# Substitutions in a minibinder for the MRH domain of human endoplasmic reticulum lectin 1

Target domain: SYCFRGGVGWWKYEFCYGKHVHQYHEDKDSGKTSVVVGTWNQEEHIEWAKKNTARAYHLQDDGTQTVRMVSHFYGNGDICDITDKPRQVTVKLKCKESDSPHAVTVYMLEPHSCQYILGVESPVICKI

Starting binder, 70 residues: EDDDDFTEEELRARGAPVFRQTVVFDPDTGTYTARYDDGSTRELNEEEQRGVRAFRAQLVLFRALLRRLA

Folding the sequences together gives this model.
Amino acid sequence: SYCFRGGVGWWKYEFCYGKHVHQYHEDKDSGKTSVVVGTWNQEEHIEWAKKNTARAYHLQDDGTQTVRMVSHFYGNGDICDITDKPRQVTVKLKCKESDSPHAVTVYMLEPHSCQYILGVESPVICKI
Amino acid sequence: EDDDDFTEEELRARGAPVFRQTVVFDPDTGTYTARYDDGSTRELNEEEQRGVRAFRAQLVLFRALLRRLA
């Protein structure tokens, strides 16, 4: 139930794991504008993962076939005016060692218009 | 596919807005603290503390379930 929130520009973002990713702007006069970037749906994710196995699971490059990273698909975002397609975000769960074993870092990028990547990095992911 | 191999820094250089938040445990206070893009920090309230603990547990469980399904 904890949602990560942040942003450095006009748009702010909210990531609620297993639920959604939203972008929003709060205007004192006009109120809140909210846009759905992606919504979690387990069946859609599983279908996506079957079609995108190489993106869903990254193996260690040491011949062990150990999974380095797991990706989750959050689709069915609001239609993007630029692409005429729904927004979507790929949430990547990455092992990253830290001096703080409880640390969780979330970051989000938009490498292509209305296509997002959200990284979740934590030592806790290394244990699984 | 080509997105999957990039580091955070490399992905940021490809031009999207950056949103970042880190949550850490402070052993001195026994609580979680949020760290934001601008370097500011905020101690999480008790409801948020429970939420972070639940999130961490869900994150481990969900990754394990995906391995079984794949």
């Amino acid at each position: 139930s904890y949602c990560f929130r942040g942003g450095v520009g006009w748009w702010k973002y909210e990531f609620c794991y297993g639920k959604h990713v939203h972008q929003y702007h709060e205007d004192k006069d006009s109120g809140k504008t909210s846009v759905v970037v992606g919504t979690w749906n387990q069946e859609e994710h599983i279908e996506w993962a079957k079609k995108n196995t190489a993106r869903a699971y990254h193996l260690q490059d040491d011949g062990t076939q150990t999974v380095r990273m797991v990706s989750h698909f959050y689709g069915n975002g609001d239609i993007c005016d630029i692409t005429d397609k729904p927004r979507q975000v790929t949430v990547k769960l990455k092992c990253k060692e830290s001096d703080s074993p409880h640390a969780v870092t979330v970051y989000m990028l938009e490498p292509h218009s209305c296509q997002y990547i959200l990284g979740v990095e934590s030592p806790v992911i290394c244990k699984i | 596919e080509d997105d999957d191999d990039f580091t955070e820094e490399e992905l940021r250089a490809r031009g999207a807005p950056v949103f970042r938040q880190t949550v850490v445990f402070d052993p001195d206070t026994g609580t979680y603290t949020a760290r934001y893009d601008d370097g500011s920090t905020r101690e999480l309230n008790e409801e948020e503390q429970r939420g972070v603990r639940a999130f961490r547990a869900q994150l481990v469980l969900f990754r394990a379930l995906l391995r079984r399904l794949a």

The binder's first strand pairs with the target's backbone at V104 and V106. Its second helix lies across target Y2, F4 and Y17, while its acidic N-terminus reaches target R55 and K92.

All structures and effects on binding here are computed, not measured. Each mutant is built from and compared with the reference, the best design so far.

## F19Q

Q: Which is predicted to bind more tightly, F19Q or the reference?

A: The reference, by far. In the loop before the binder's first strand, F19 rests against target F4, Y13, V106 and M108. Glutamine instead touches target G7 and hydrogen-bonds to W11's backbone, and the binder shifts. In this setting, these contacts apparently cannot replace the ring's packing.

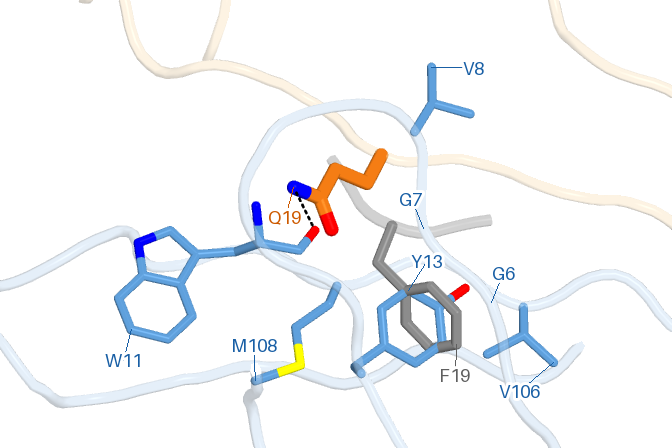
F19Q, with the old side chain gray, the new one orange, and target residues including G7, W11 and Y13 blue. Here and below, any dashes link polar atoms that lie close in one sampled model; the description keeps to bonds found in a majority of the models.

## A16V

Q: Is A16V expected to outperform the reference?

A: No; it performs on par. Alanine and valine both merely graze target L109 from this binder loop, so the added bulk probably finds little to grip.

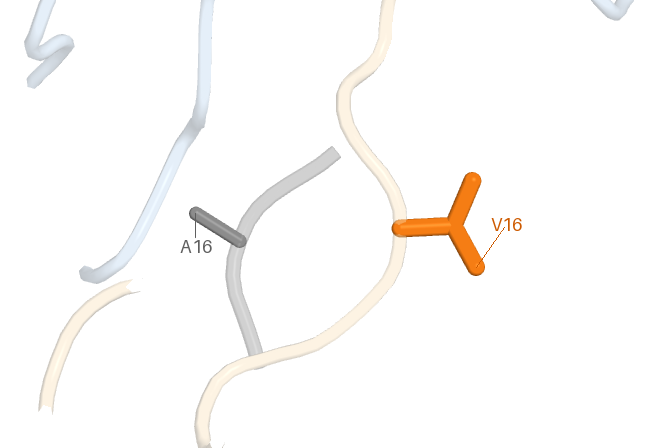
A16V, with the old binder overlaid on the new pose and no target residue near enough to draw.

## Q21M+F62E+R67A

Q: For predicted binding, is Q21M+F62E+R67A an upgrade or a downgrade?

A: A downgrade. On the binder's first strand, M21 loses glutamine's hydrogen bonds to target Y2 and R5's backbone. On its second helix, E62 trades packing against target H72 for a hydrogen bond to Y17. Binder position 67 has no lasting contact either way. The effects cannot be separated here.

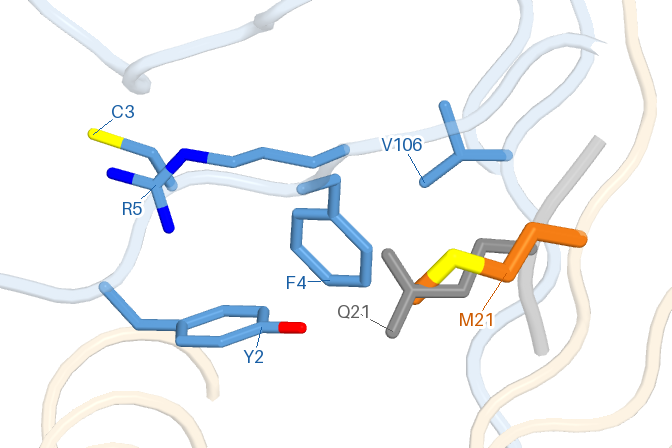
Q21M beside target Y2, F4, R5 and V106.

## V23A+R63L

Q: Should we expect V23A+R63L to keep, gain or lose binding?

A: Likely to gain slightly, and this mutant becomes the reference. Binder A23 gives up valine's packing against target Y2 and F4 but preserves strand pairing with V104. On the second helix, binder L63 keeps arginine's contact with target I128 and adds I125. Leucine plausibly suits that hydrophobic patch, though neither substitution is tested alone.

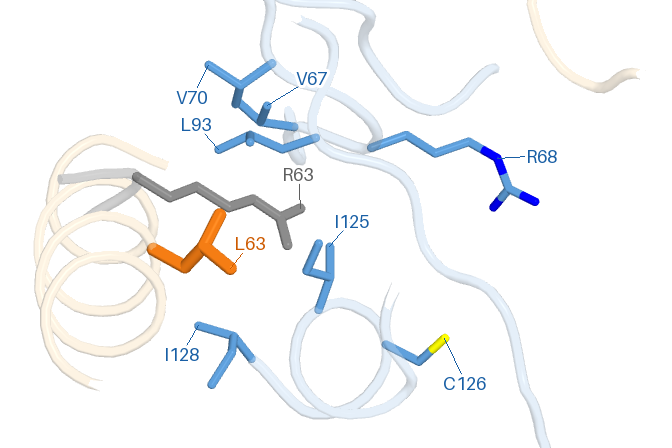
R63L among target V70, L93, I125 and I128.

## E48F+R56N

Q: Any predicted binding penalty from E48F+R56N?

A: Yes, a large one. In the reference's second helix, E48 lies against target Y2, while binder R56 hydrogen-bonds to target H102 and touches V104. The mutant cannot be placed reliably on the target, so there are no new contacts to explain the loss.

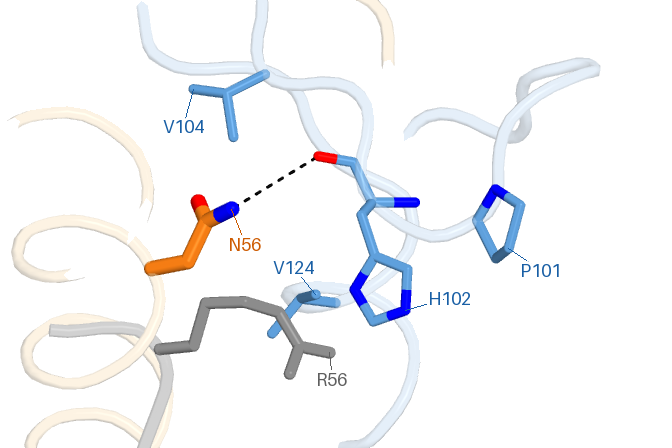
R56N with target P101, H102, V104 and V124.

## D37A+F62R+R67A

Q: Which should bind more tightly, D37A+F62R+R67A or the reference?

A: Neither; they are predicted to be equivalent. Binder loop residue 37 loses its contacts with target G7 and V8. Binder R62 leaves phenylalanine's patch of target V70, H72 and L93 for Y17. Binder A67 loses a hydrogen bond to target I128's backbone but reaches V70. The pose moves, perhaps offsetting the losses.

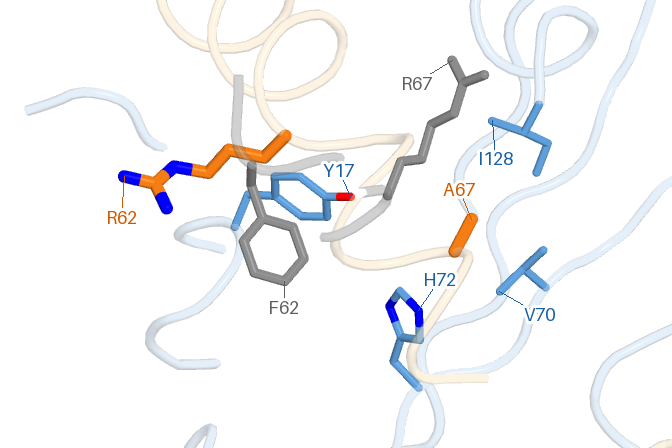
R67A and F62R near target Y17, V70, H72 and I128, with the old binder overlaid on the new pose.

## V18E+Q21L

Q: Does V18E+Q21L outperform the reference in modelled binding?

A: No; it falls far short. In the binder loop, E18 keeps valine's contacts with target Y13 and M108 but brings negative charge near target E110. Binder L21 still touches target F4 but cannot make glutamine's hydrogen bonds to Y2 and R5. The binder shifts, and either substitution could be responsible.

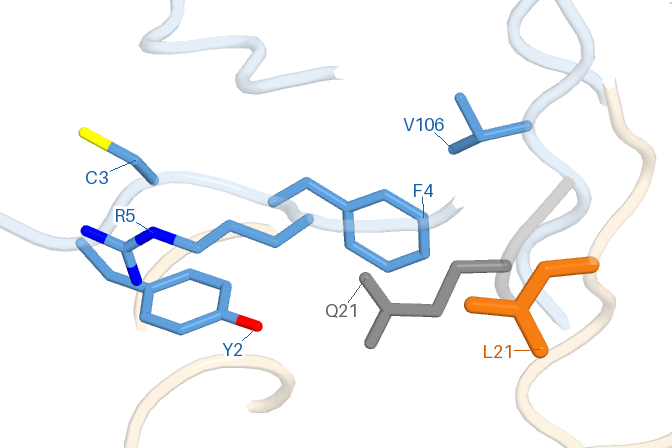
Q21L beside target Y2, F4, R5 and V106.

## Q21M

Q: Is Q21M alone a predicted upgrade or downgrade?

A: A steep downgrade. Methionine preserves packing against target F4 and backbone pairing with V106, but loses the hydrogen bonds to Y2 and R5. Binder F19 also slips off target F4 and R5. This suggests that glutamine's amide helps anchor the strand in this reference.

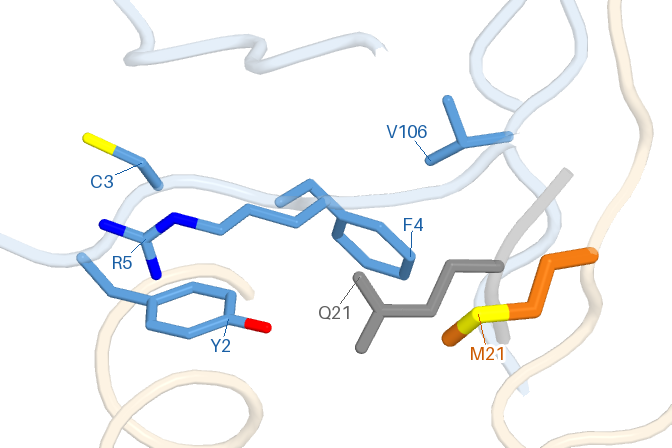
Q21M with target Y2, C3, F4, R5 and V106.

## A70Q

Q: Is A70Q expected to keep, gain or lose binding?

A: Likely to gain, so it is carried forward. The binder's C-terminal alanine has no stable partner, whereas glutamine lies against target T66 and V67 and hydrogen-bonds to V67's backbone. The longer, polar side chain seems to add a foothold at the site's edge.

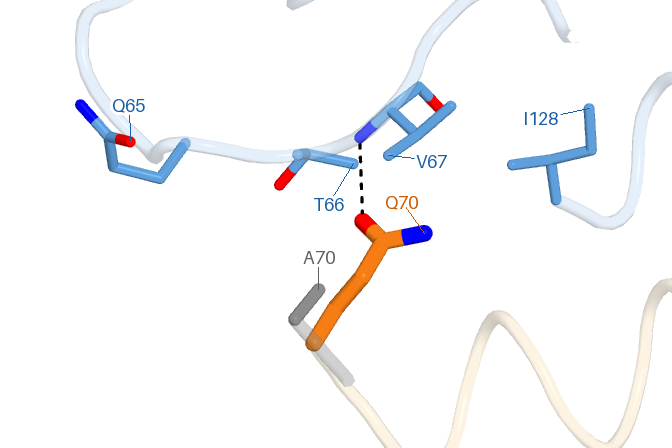
A70Q near target Q65, T66, V67 and I128.

## Q21M+L66Y

Q: Any computed binding penalty from Q21M+L66Y?

A: Yes, a heavy one. Late in the binder's second helix, Y66 settles against target H45, Y57 and V70, where leucine only skims the surface. However, binder M21 again loses the hydrogen bonds to target Y2 and R5. Since Q21M is costly alone, it probably dominates here.

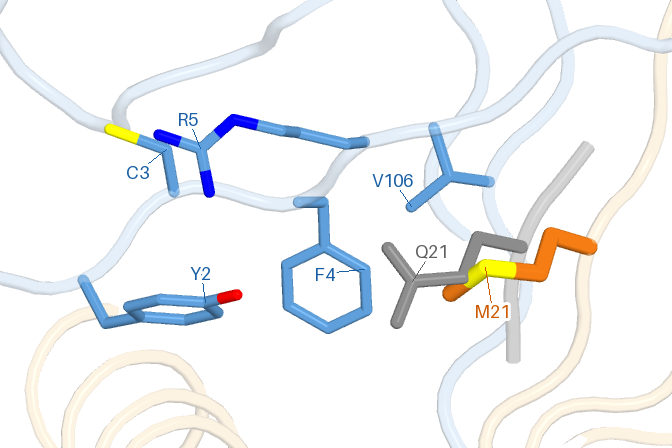
Q21M next to target Y2, F4, R5 and V106.

## E1Q+F19Q+F55L

Q: Compare E1Q+F19Q+F55L with the reference: which is predicted to bind more tightly?

A: The mutant, slightly, and it becomes the reference. Binder position 1 goes from brushing target R55 to hydrogen-bonding with W48. Binder Q19 exchanges the ring's packing and a backbone bond to target M108 for packing and a hydrogen bond at V8. On the second helix, binder L55 retains target F4, Y17 and V104 and adds F15. Binder E47 also gains a salt bridge to target R5. F19Q alone was very costly, so its effect appears to depend on the surrounding sequence.

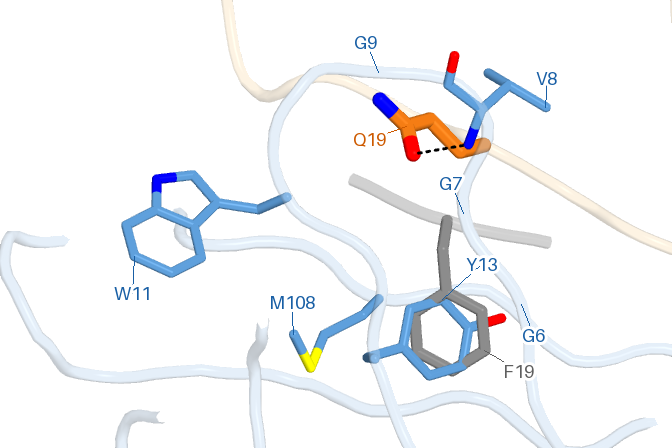
F19Q beside target G7, V8, Y13 and M108.

## Q19F+A23V+F62R

Q: Is Q19F+A23V+F62R predicted to outperform the reference?

A: No; they are level. Binder F19 leaves target V8 and regains Y13, V106 and M108, while binder V23 adds packing against target F4 and V104. Binder R62 again abandons target V70, H72 and L93 for Y17. Gains and losses may cancel.

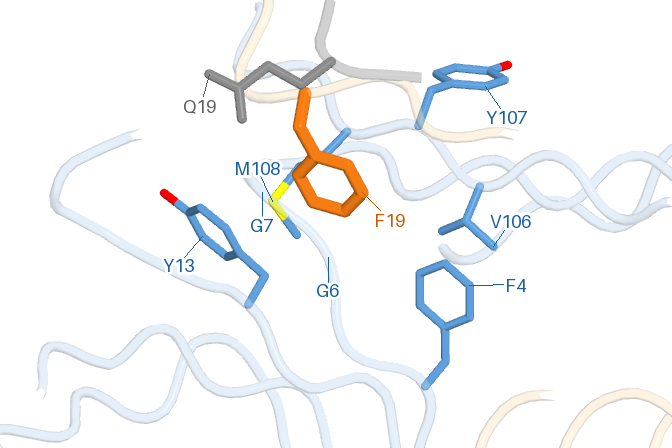
Q19F among target G6, Y13, V106 and M108.

## V52M+A54F

Q: For modelled binding, is V52M+A54F an upgrade or a downgrade?

A: A large downgrade. On the binder's second helix, M52 keeps target F4 and adds V104, while binder F54 touches target Y2 as alanine does. These contacts do not explain the loss. Extra bulk may unseat the helix, since binder L55 loses target V104 and binder L63 loses target V124.

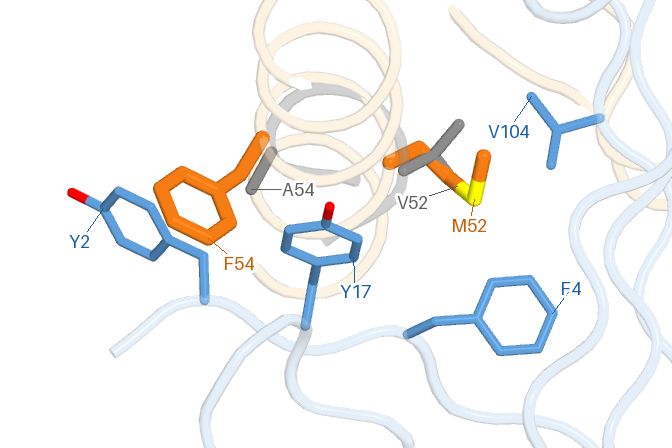
V52M and A54F with target Y2, F4, Y17 and V104.

## D3W+D4L

Q: Would D3W+D4L be expected to keep, gain or lose binding?

A: Likely to keep it. In the binder's N-terminal loop, W3 replaces a salt bridge to target R55 with packing against P111, Q115 and I117. Binder L4 meets target R55 and T90, and its backbone hydrogen-bonds to K92, which aspartate only grazes. Packing seems able to stand in for charge here.

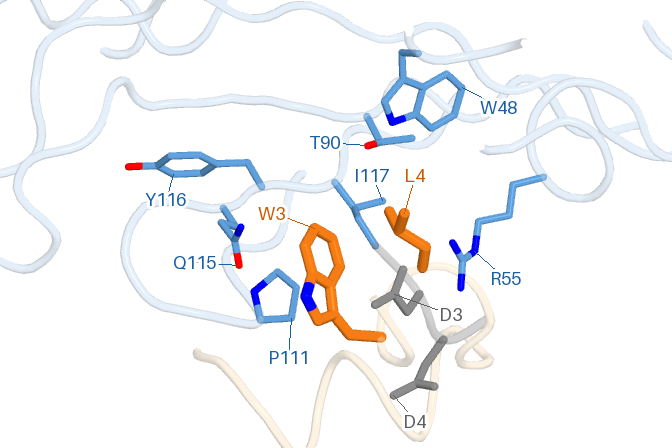
D3W and D4L near target R55, T90, P111 and I117, with the old binder overlaid on the new pose.

## D2I+Q21V+F25D

Q: Any predicted binding penalty from D2I+Q21V+F25D?

A: None, and no bonus either. Binder I2 loses only a glancing contact with target R55. On the first strand, binder V21 loses the hydrogen bond to target R5, while binder D25 stays against target H102 and adds a hydrogen bond there. That may compensate. Binder Q21 also no longer bonds to target Y2 in this reference, so replacing it may cost less.

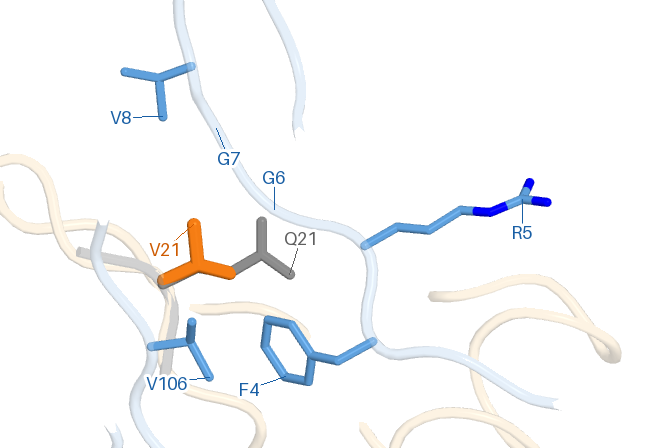
Q21V beside target F4, R5, V8 and V106.

## What this target wants

The best design carries E1Q+F19Q+V23A+F55L+R63L+A70Q and is predicted to bind far better than the start, with a confidently modelled interface.

Its sequence: QDDDDFTEEELRARGAPVQRQTAVFDPDTGTYTARYDDGSTRELNEEEQRGVRALRAQLVLFLALLRRLQ

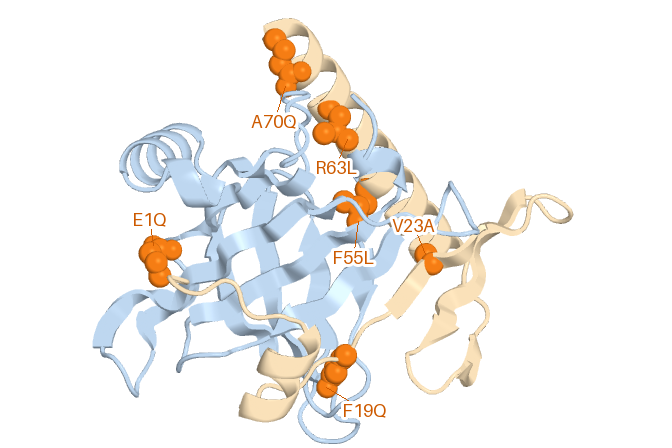
The final complex, with the target pale blue, the binder pale orange and side chains that differ from the start as orange spheres.

The predictions favor a strand whose positions 21 and 23 pair with target V106 and V104. Glutamine is the safest choice at binder 21, where it reaches target R5's backbone, and alanine suffices at 23.

On the binder's second helix, they favor moderate hydrophobic side chains: leucine at 55 against target F4, F15 and Y17, and at 63 against target V124 and I125, though both arrived with other substitutions. They also favor keeping binder R56 beside target H102. Glutamine helps at binder 70, although its contacts do not persist in the final model.

Binder position 19 takes phenylalanine or glutamine depending on context, while the N-terminus, 16 and 62 tolerate some variation. The predictions argue against methionine at binder 21 and against the pairs V18E+Q21L, E48F+R56N and V52M+A54F, which suggests preserving hydrogen bonds, keeping acids away from target E110 and limiting bulk over target Y2 and F4.